Substitutions in an antibody against a PepSY domain-containing protein

The target is a PepSY domain-containing protein from Planctomycetota, and the sequence used may represent just one domain. The binding site spans a helix, the loop leading into it and a nearby strand. The binder is an antibody Fv. Every structure and outcome here is a computational prediction, and none comes from an assay.

Target sequence: MAAQKQEEKHPDHDKPVHPQMNGIVGEQVMHQLGQPSGLLRVQVRKLWEDRYRVNIFVGVDAACATVAHSYFLVVDGEGKIVASTPKITRKY

Starting design: VH: EVQLLESGGGLVQPGGSLRLSCAASGFTSSRDYMNWVRQAPGKGLEWVSSIGSRLGFPYYADSLKGRFTISRDNSKNTLYLQMNSLRAEDTAVYYCARTDYNGKVIWGQGTLVTVSS VL: QSVLTQPPSASGTPGQRVTISCTGTSSDLEDDDYVSWYQQLPGTAPKLLIYGNKNRASGVPNRFSGSKSGTSASLAISGLRSEDFADYYCGTHDSSWQEMVFGGGTRLEIK

The predicted pose of the binder on its target:
Amino acid sequence: MAAQKQEEKHPDHDKPVHPQMNGIVGEQVMHQLGQPSGLLRVQVRKLWEDRYRVNIFVGVDAACATVAHSYFLVVDGEGKIVASTPKITRKY
Amino acid sequence: EVQLLESGGGLVQPGGSLRLSCAASGFTSSRDYMNWVRQAPGKGLEWVSSIGSRLGFPYYADSLKGRFTISRDNSKNTLYLQMNSLRAEDTAVYYCARTDYNGKVIWGQGTLVTVSS
Amino acid sequence: QSVLTQPPSASGTPGQRVTISCTGTSSDLEDDDYVSWYQQLPGTAPKLLIYGNKNRASGVPNRFSGSKSGTSASLAISGLRSEDFADYYCGTHDSSWQEMVFGGGTRLEIK
Repeated sequence: MAAQKQEEKHPDHDKPVHPQMNGIVGEQVMHQLGQPSGLLRVQVRKLWEDRYRVNIFVGVDAACATVAHSYFLVVDGEGKIVASTPKITRKY
Repeated sequence: EVQLLESGGGLVQPGGSLRLSCAASGFTSSRDYMNWVRQAPGKGLEWVSSIGSRLGFPYYADSLKGRFTISRDNSKNTLYLQMNSLRAEDTAVYYCARTDYNGKVIWGQGTLVTVSS
Repeated sequence: QSVLTQPPSASGTPGQRVTISCTGTSSDLEDDDYVSWYQQLPGTAPKLLIYGNKNRASGVPNRFSGSKSGTSASLAISGLRSEDFADYYCGTHDSSWQEMVFGGGTRLEIK
């Protein structure tokens, strides 16, 4: 499923499962994309398995934030981006 | 055993600069985050900056952007914080903290920075 | 900078159980965020007690326990001892690992 579906929550899902992976994934996106002016947040959401959604928020402040870029990603076990939709290209 | 030792604190006048160092040992992971967290006298913990070990993309508290620069030298296993344009409100104990792959955080002992005329 | 809400103080007598709450907005502490708890003895650096909402760090007695439900987390300390006098902080890396977020701290008094 390639949707932006959040991971379903279960009673046994409170154990840590490499929580740092979100940071690794966001770092990879920013390395490939570059840093836009007005960057506010790099939002990384794990969807399922090795699938992620990354949203790049920009603006003058958080109240007026807009999403400048959004990617659906497949990563490997080390957080390397294997595929992205759309393709990440350097823009900054 | 993970060990973190901060250094470089001291007394500095407003507008001055300091570079803090954090010597790290006892781990070999390339999947950690290194953090600077500060604590003003009598106050709580305040996040300053973070940097990942793989690609080194830095993050900063909004109130500090443009004045502080975090960096990491993996060959020396050392974290740095370059602090410029220091202000009285930057007076604090500065802690180095390592967040490992599982989310455990280990703290250094801290180094005191005092910004005063 | 975002701040998690903790009561500024708590107290108990030796042998009692006390809980310290930590609450955030949905943007500060989401369902899939992990909460840590730190103990800071007077004049010392913070020390990790709990990570991943409920996992005790190495060497931490089982009378310390953590839990999380929604945007709220709790640290429970049973069998209070005089050496538990300290400041207690909750904290999280946000789910995107852009920043660390801390509670304001709770000063625990043992009477």

Binder residues carry the prefix H: (heavy chain) or L: (light chain) and are numbered sequentially along each chain, not by an antibody convention. Residues without a prefix, such as H18, belong to the target.

At the start, the heavy chain lies along the helix from Q20 to H31 and reaches the loop residue E78. The light chain covers P16 and P19 and hydrogen-bonds to the strand at V42 and V44. Each design modifies the incumbent, the best design so far, and is compared with it.

1. H:F57 rests against E27, M30 and Q35, with its backbone hydrogen-bonded to E27, while L:Q98 touches V42 and hydrogen-bonds to its backbone. Does H:F57->Y + L:Q98->I tend to improve or spoil binding? It tends to spoil it in the prediction, and no reliable pose emerges. Isoleucine cannot make a side-chain hydrogen bond, and tyrosine's hydroxyl may fit poorly near M30, but either substitution could be responsible.

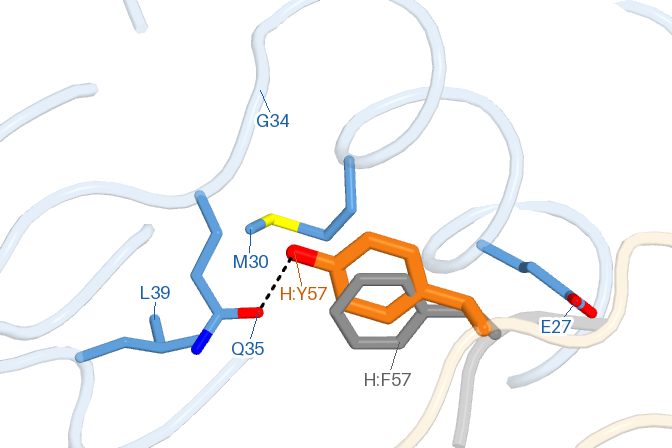
H:F57->Y near E27, M30 and Q35, with the old side chain gray, the new one orange and target residues blue. These views use one predicted model apiece and draw its polar contacts as dashes; the description keeps to bonds found in a majority of the models.

2. H:Y101, in CDR-H3, only grazes H18 and Q20. Is the H:Y101->I variant a stronger binder than the incumbent? No, it is predicted to be equivalent. Isoleucine sits more snugly against both residues, so extra nonpolar contact here seems to be worth little.

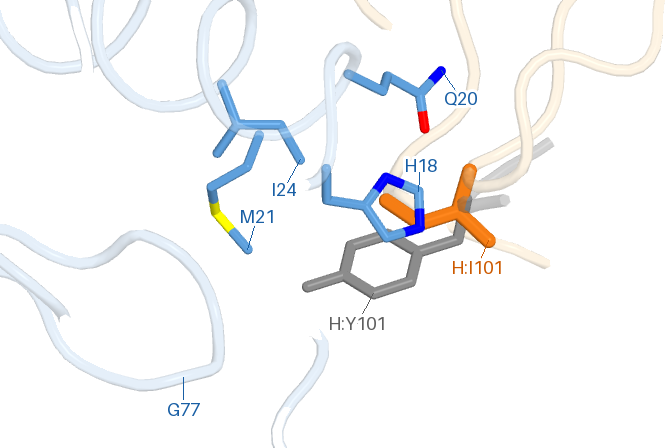
H:Y101->I near H18, Q20 and I24.

3. Does H:Y101->P, replacing the same light contact with H18 and Q20, reduce affinity? No, computed affinity seems steady. Proline also just brushes them, but the pose shifts: L:W97 trades its packing against Q20 and G23 for R41, and H:R31 loses its backbone hydrogen bond to Q20. The tyrosine ring appears dispensable.

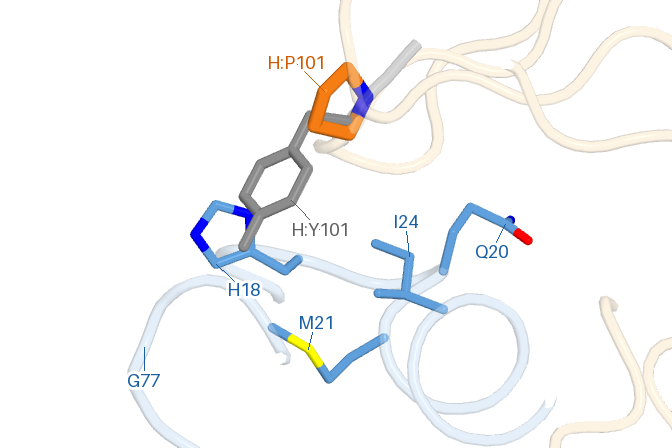
H:Y101->P near H18, Q20 and I24.

4. H:R31, in CDR-H1, lies against I24, forms a salt bridge with E78, and hydrogen-bonds to Q20 and the G77 backbone. Is binding impaired by H:R31->L? Not at all; predicted binding is enhanced, and this becomes the incumbent. Leucine only skims Q20, while H:L55 gains a backbone hydrogen bond to E27. The lost contacts make the gain hard to explain, though an exposed salt bridge often barely repays the cost of immobilizing and desolvating arginine.

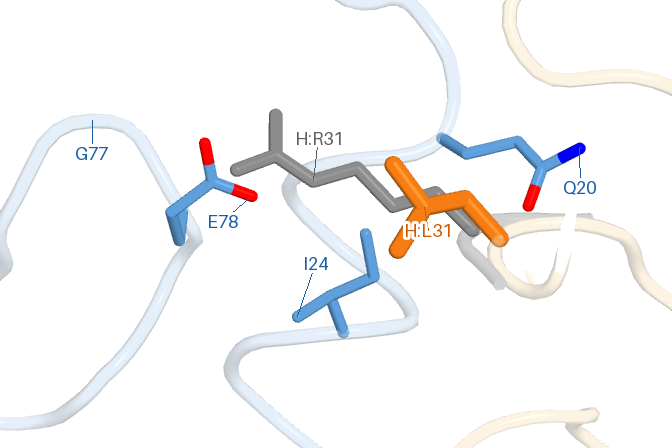
H:R31->L near Q20, I24, G77 and E78.

5. H:D32 has marginal contact with Q20, and L:S96 hydrogen-bonds to R41 and the V44 backbone. Does H:D32->N + L:S96->D tend to improve or spoil binding? The prediction is that it spoils it, leaving no dependable pose. Aspartate beside R41 is chemically plausible, and H:D32 may help shape its own loop, but this pair cannot separate the two effects.

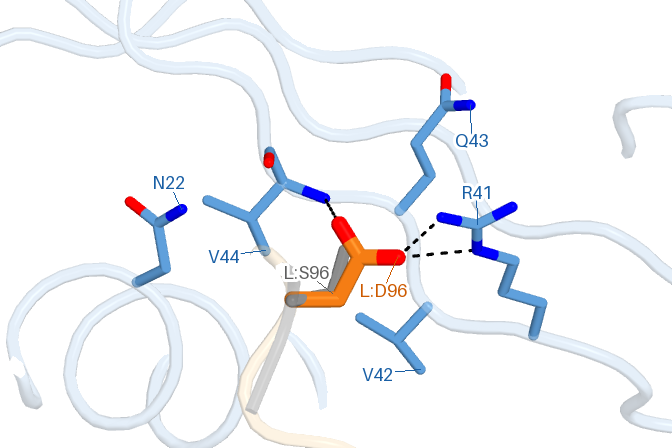
L:S96->D near R41, Q43 and V44.

6. H:T99, at the base of CDR-H3, hydrogen-bonds to Q20 through its backbone. Is the H:T99->L variant a stronger binder than the incumbent? No, it is predicted to be far weaker, with no credible pose. Leucine has the same backbone atoms, so its larger side chain probably disturbs the loop that positions them.

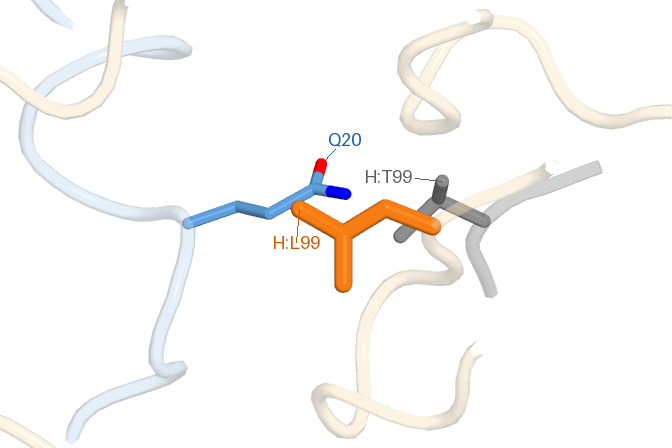
H:T99->L near Q20.

7. In the incumbent, H:Y101 now leans on H18 and hydrogen-bonds to it. Does H:Y101->L reduce affinity? Yes, modelled affinity seems to decrease. Leucine contacts Q20 instead, and H:R54 loses its contact with I24. Giving up the H18 interaction may contribute, although isoleucine and proline were tolerated before tyrosine had formed that bond.

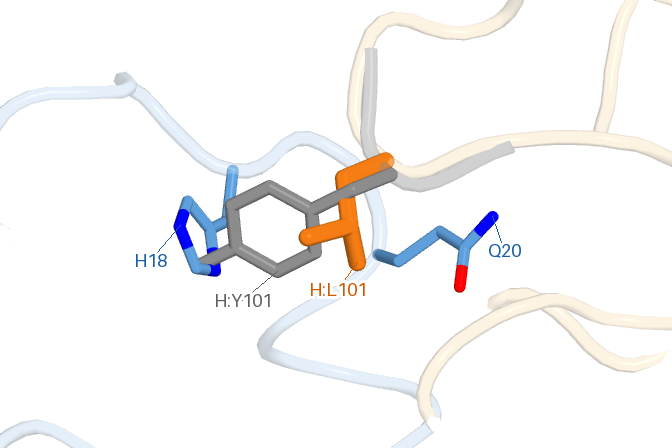
H:Y101->L near H18 and Q20, with the old binder laid onto the new pose.

8. H:L55, in CDR-H2, covers E27, Q28 and H31 on the helix and makes a backbone hydrogen bond to E27. Is binding impaired by H:L55->F? No, it is enhanced in the prediction, and the substitution is carried forward. Phenylalanine keeps the same partners, although H:Y33 loses its contact with Q20 and its hydrogen bond to G23. A broad ring probably covers this helix face more fully than leucine does.

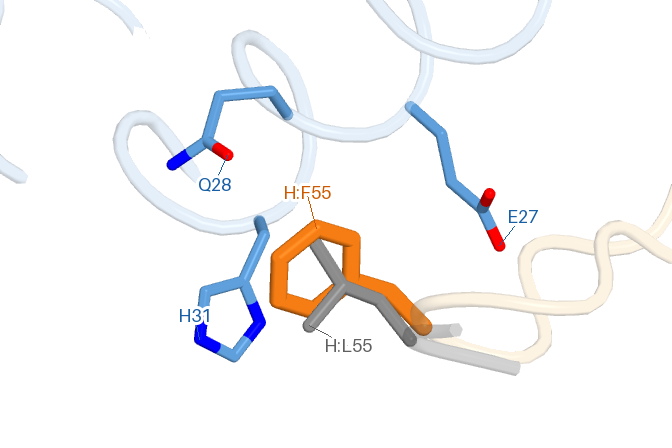
H:L55->F near E27, Q28 and H31.

9. H:Y101 still rests on H18, now without the hydrogen bond. Does H:Y101->F tend to improve or spoil binding? It seems to do neither in the model, so the incumbent stays. Phenylalanine only brushes P19 and Q20, suggesting that neither the hydroxyl nor the H18 contact matters much in this design.

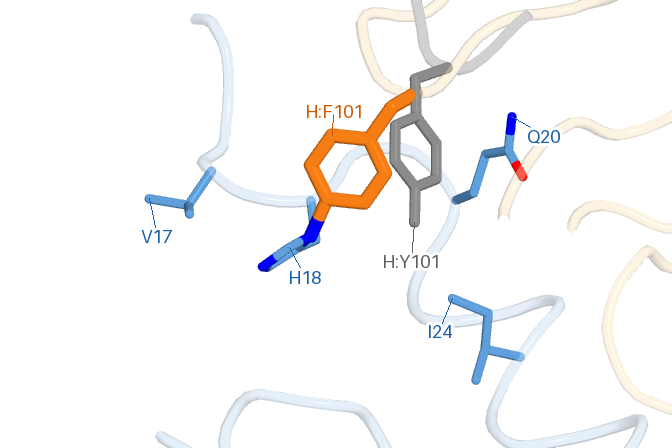
H:Y101->F near H18, Q20 and I24.

10. L:N55, in CDR-L2, has no lasting contact with the target. Is the L:N55->E variant a stronger binder than the incumbent? No, the two are computed to be equivalent. Glutamate finds no partner either, which probably explains the indifference. Elsewhere H:L31 gains contacts with Q20 and I24, and H:Y33 with Q20, without evident benefit.

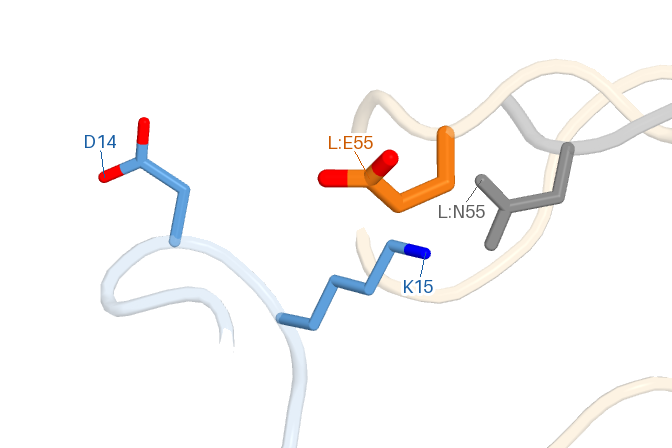
L:N55->E near D14 and K15.

11. H:F55 spans E27, Q28 and H31, with its backbone bonded to E27. Does H:F55->T reduce affinity? Yes, predicted affinity falls sharply, and no trustworthy pose remains. Threonine is short and polar, and probably cannot cover the surface that leucine and phenylalanine do.

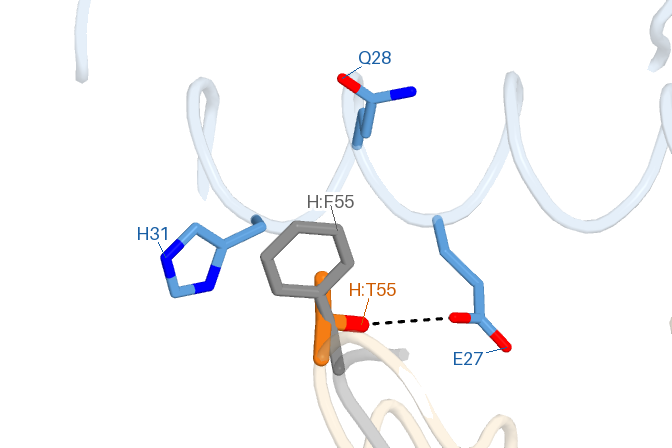
H:F55->T near E27, Q28 and H31.

12. H:R54 lies against I24 and hydrogen-bonds to the E78 backbone, while H:Y59 just reaches E27. Is binding impaired by H:R54->P + H:Y59->R? Yes, predicted binding is impaired. Neither new residue holds a contact, and the pose shifts. H:L31, H:Y33 and H:Y101 gain packing, but the hydrogen bonds from H:F55 to E27 and L:W97 to P19 disappear. Proline may distort CDR-H2 as well as removing arginine's reach, though its share of the loss is not isolated.

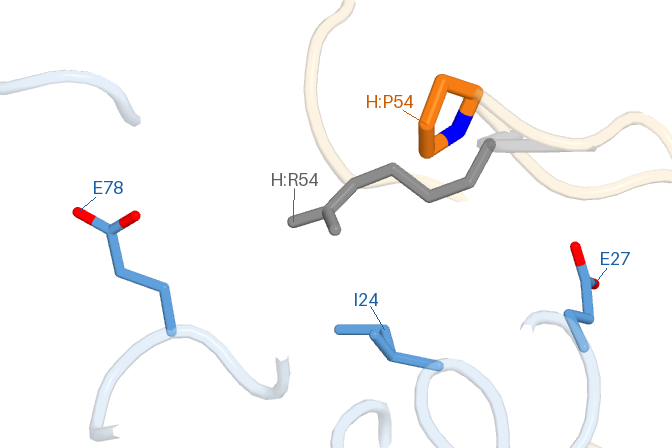
H:R54->P near I24, E27 and E78.

13. H:Y101 sits against H18, and H:N102 scarcely meets P19. Does H:Y101->E + H:N102->D tend to improve or spoil binding? It tends to improve it, by prediction, and the pair enters the incumbent. H:D102 forms a salt bridge with K15, while H:E101 lightly touches P19 and Q20. Negative charge may suit this lysine- and histidine-bearing target loop, but the credit cannot be divided here.

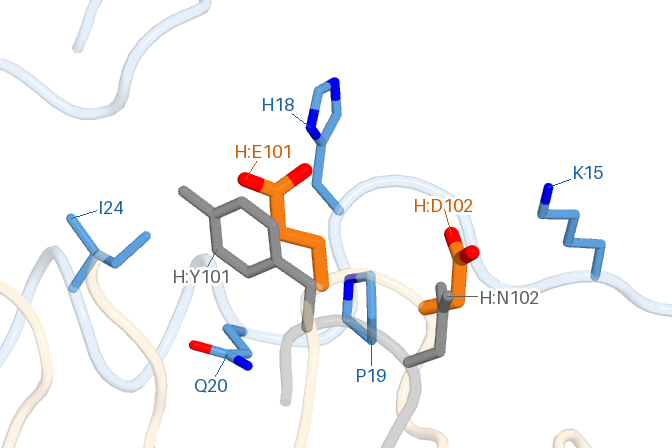
H:Y101->E + H:N102->D near K15, H18, P19 and Q20.

14. With CDR-H3 now more acidic, H:F55 retains its contacts with E27, Q28 and H31. Is the H:F55->T variant a stronger binder than this incumbent? No, it is again predicted to be far weaker and has no convincing pose. The improved CDR-H3 apparently cannot make up for a small side chain on the helix.

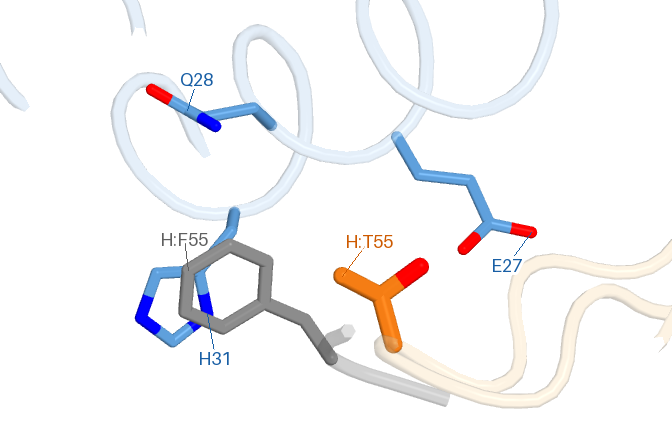
H:F55->T near E27, Q28 and H31.

15. L:A57 has no persistent target contact, and L:S96 hydrogen-bonds to the V44 backbone. Does L:A57->P + L:S96->D reduce affinity? No, computed affinity seems to increase, and both substitutions are kept. L:D96 preserves the V44 bond, nestles against R41 and Q43, and forms a salt bridge with R41, while L:P57 stays out of contact. H:L31 gains packing with H18 and Q20, and H:Y33 bonds to the I24 backbone, as H:F55, H:G56 and H:F57 lose their backbone bonds to E27. The salt bridge is an appealing explanation, but proline could act indirectly, and the same aspartate fared worse in design 5 with a different partner and background.

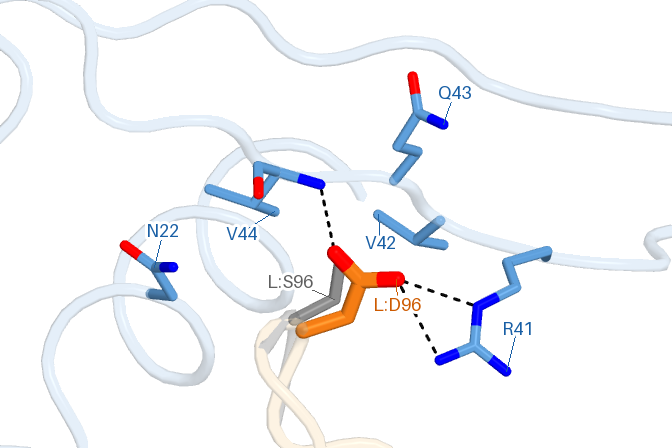
L:S96->D near R41, Q43 and V44.

16. H:E101 lies at the fringe of H18, P19 and Q20, and L:D28 makes no steady contact. Is binding impaired by H:E101->I + L:D28->N? Yes, it is severely impaired in the prediction. Isoleucine settles against H18, and L:N28 touches nothing consistently. The CDR-H2 backbone bonds to E27 return, while the recent gains of H:L31 and H:Y33 vanish. Both substitutions remove a negative charge, and either might matter.

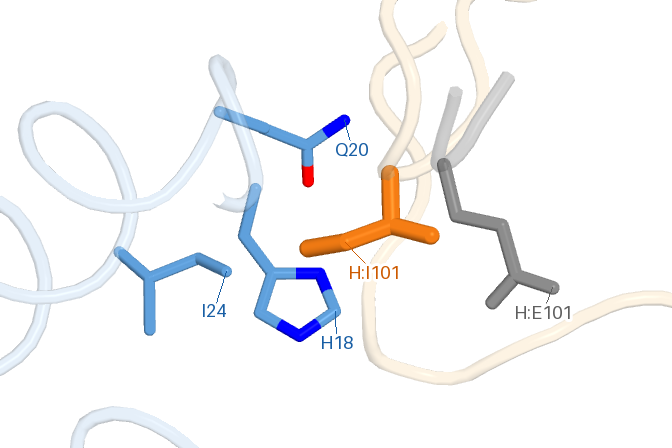
H:E101->I near H18, Q20 and I24.

17. Does H:E101->I alone, replacing those same faint contacts with H18, P19 and Q20, tend to improve or spoil binding? It is predicted to spoil it badly. The contacts change just as in design 16, so this substitution suffices for a large loss. Isoleucine was a neutral replacement for tyrosine in design 2, which suggests that glutamate supplies something both lack, perhaps a longer-range electrostatic attraction.

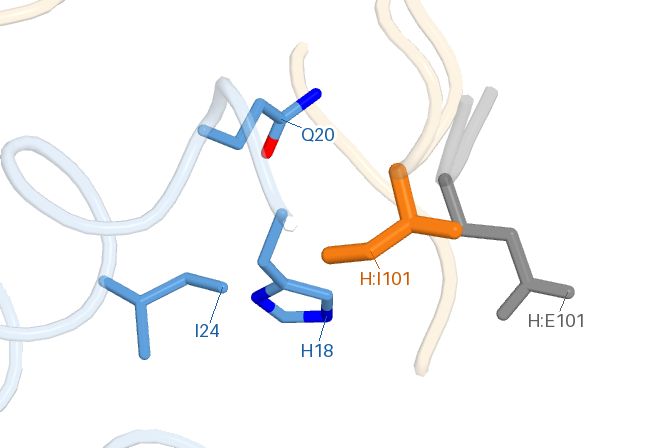
H:E101->I near H18, Q20 and I24.

18. H:E101->D keeps the charge beside H18, P19 and Q20 but shortens the side chain. Is this variant a stronger binder than the incumbent? No, it is predicted to be weaker, though the loss is smaller than with isoleucine. Aspartate grazes P19 and Q20, and H:F57 regains its backbone bond to E27. Reach may matter along with charge, although such slight contacts do not settle the reason.

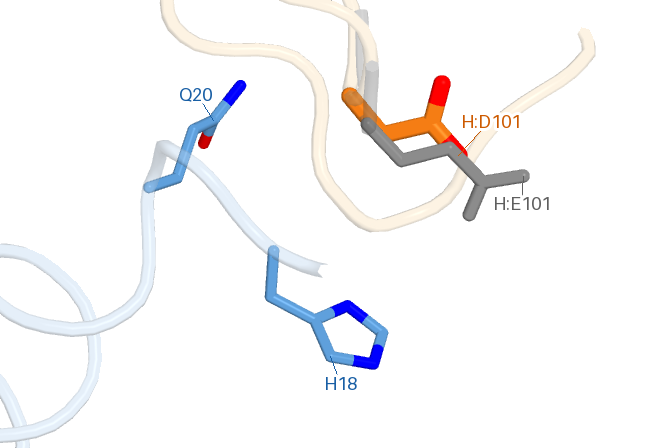
H:E101->D near H18 and Q20.

Design 15 is the best overall, combining H:R31->L + H:L55->F + H:Y101->E + H:N102->D + L:A57->P + L:S96->D. It is predicted to bind far better than the start, with moderate confidence in the modelled interface.

Final design: VH: EVQLLESGGGLVQPGGSLRLSCAASGFTSSLDYMNWVRQAPGKGLEWVSSIGSRFGFPYYADSLKGRFTISRDNSKNTLYLQMNSLRAEDTAVYYCARTDEDGKVIWGQGTLVTVSS VL: QSVLTQPPSASGTPGQRVTISCTGTSSDLEDDDYVSWYQQLPGTAPKLLIYGNKNRPSGVPNRFSGSKSGTSASLAISGLRSEDFADYYCGTHDSDWQEMVFGGGTRLEIK

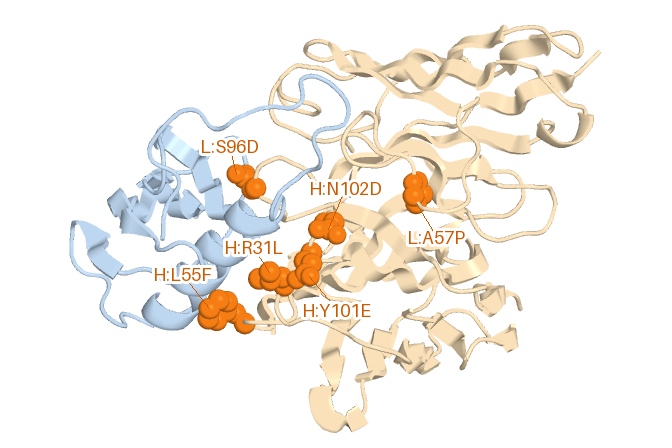
The whole final complex, with the target pale blue, the binder pale orange and side chains that differ from the start as orange spheres.

On the helix, the predictions favor large hydrophobic side chains: phenylalanine at H:55 over E27, Q28 and H31, and leucine rather than arginine at H:31 near Q20 and I24. The retained H:F57, H:Y33 and L:W97 extend this cover from M30 back to P19, while H:R54 reaches the E78 backbone, though none is tested alone.

Beside the target's basic residues, the predictions favor acidic ones. L:D94, L:D96 and L:E99 form salt bridges with R41, while L:D96 and L:Q98 hydrogen-bond to the strand backbone. Near the K15 to Q20 stretch, the favored pair is H:E101 with H:D102. The evidence is firmest for the glutamate, since neither aspartate substitution is isolated and the K15 salt bridge is not among the final contacts.

The predictions argue against threonine at H:55, leucine at H:99, and exchanging H:E101 for isoleucine or aspartate. They also caution against judging by contacts alone, because a design can lose a salt bridge and improve, or regain hydrogen bonds and fare far worse.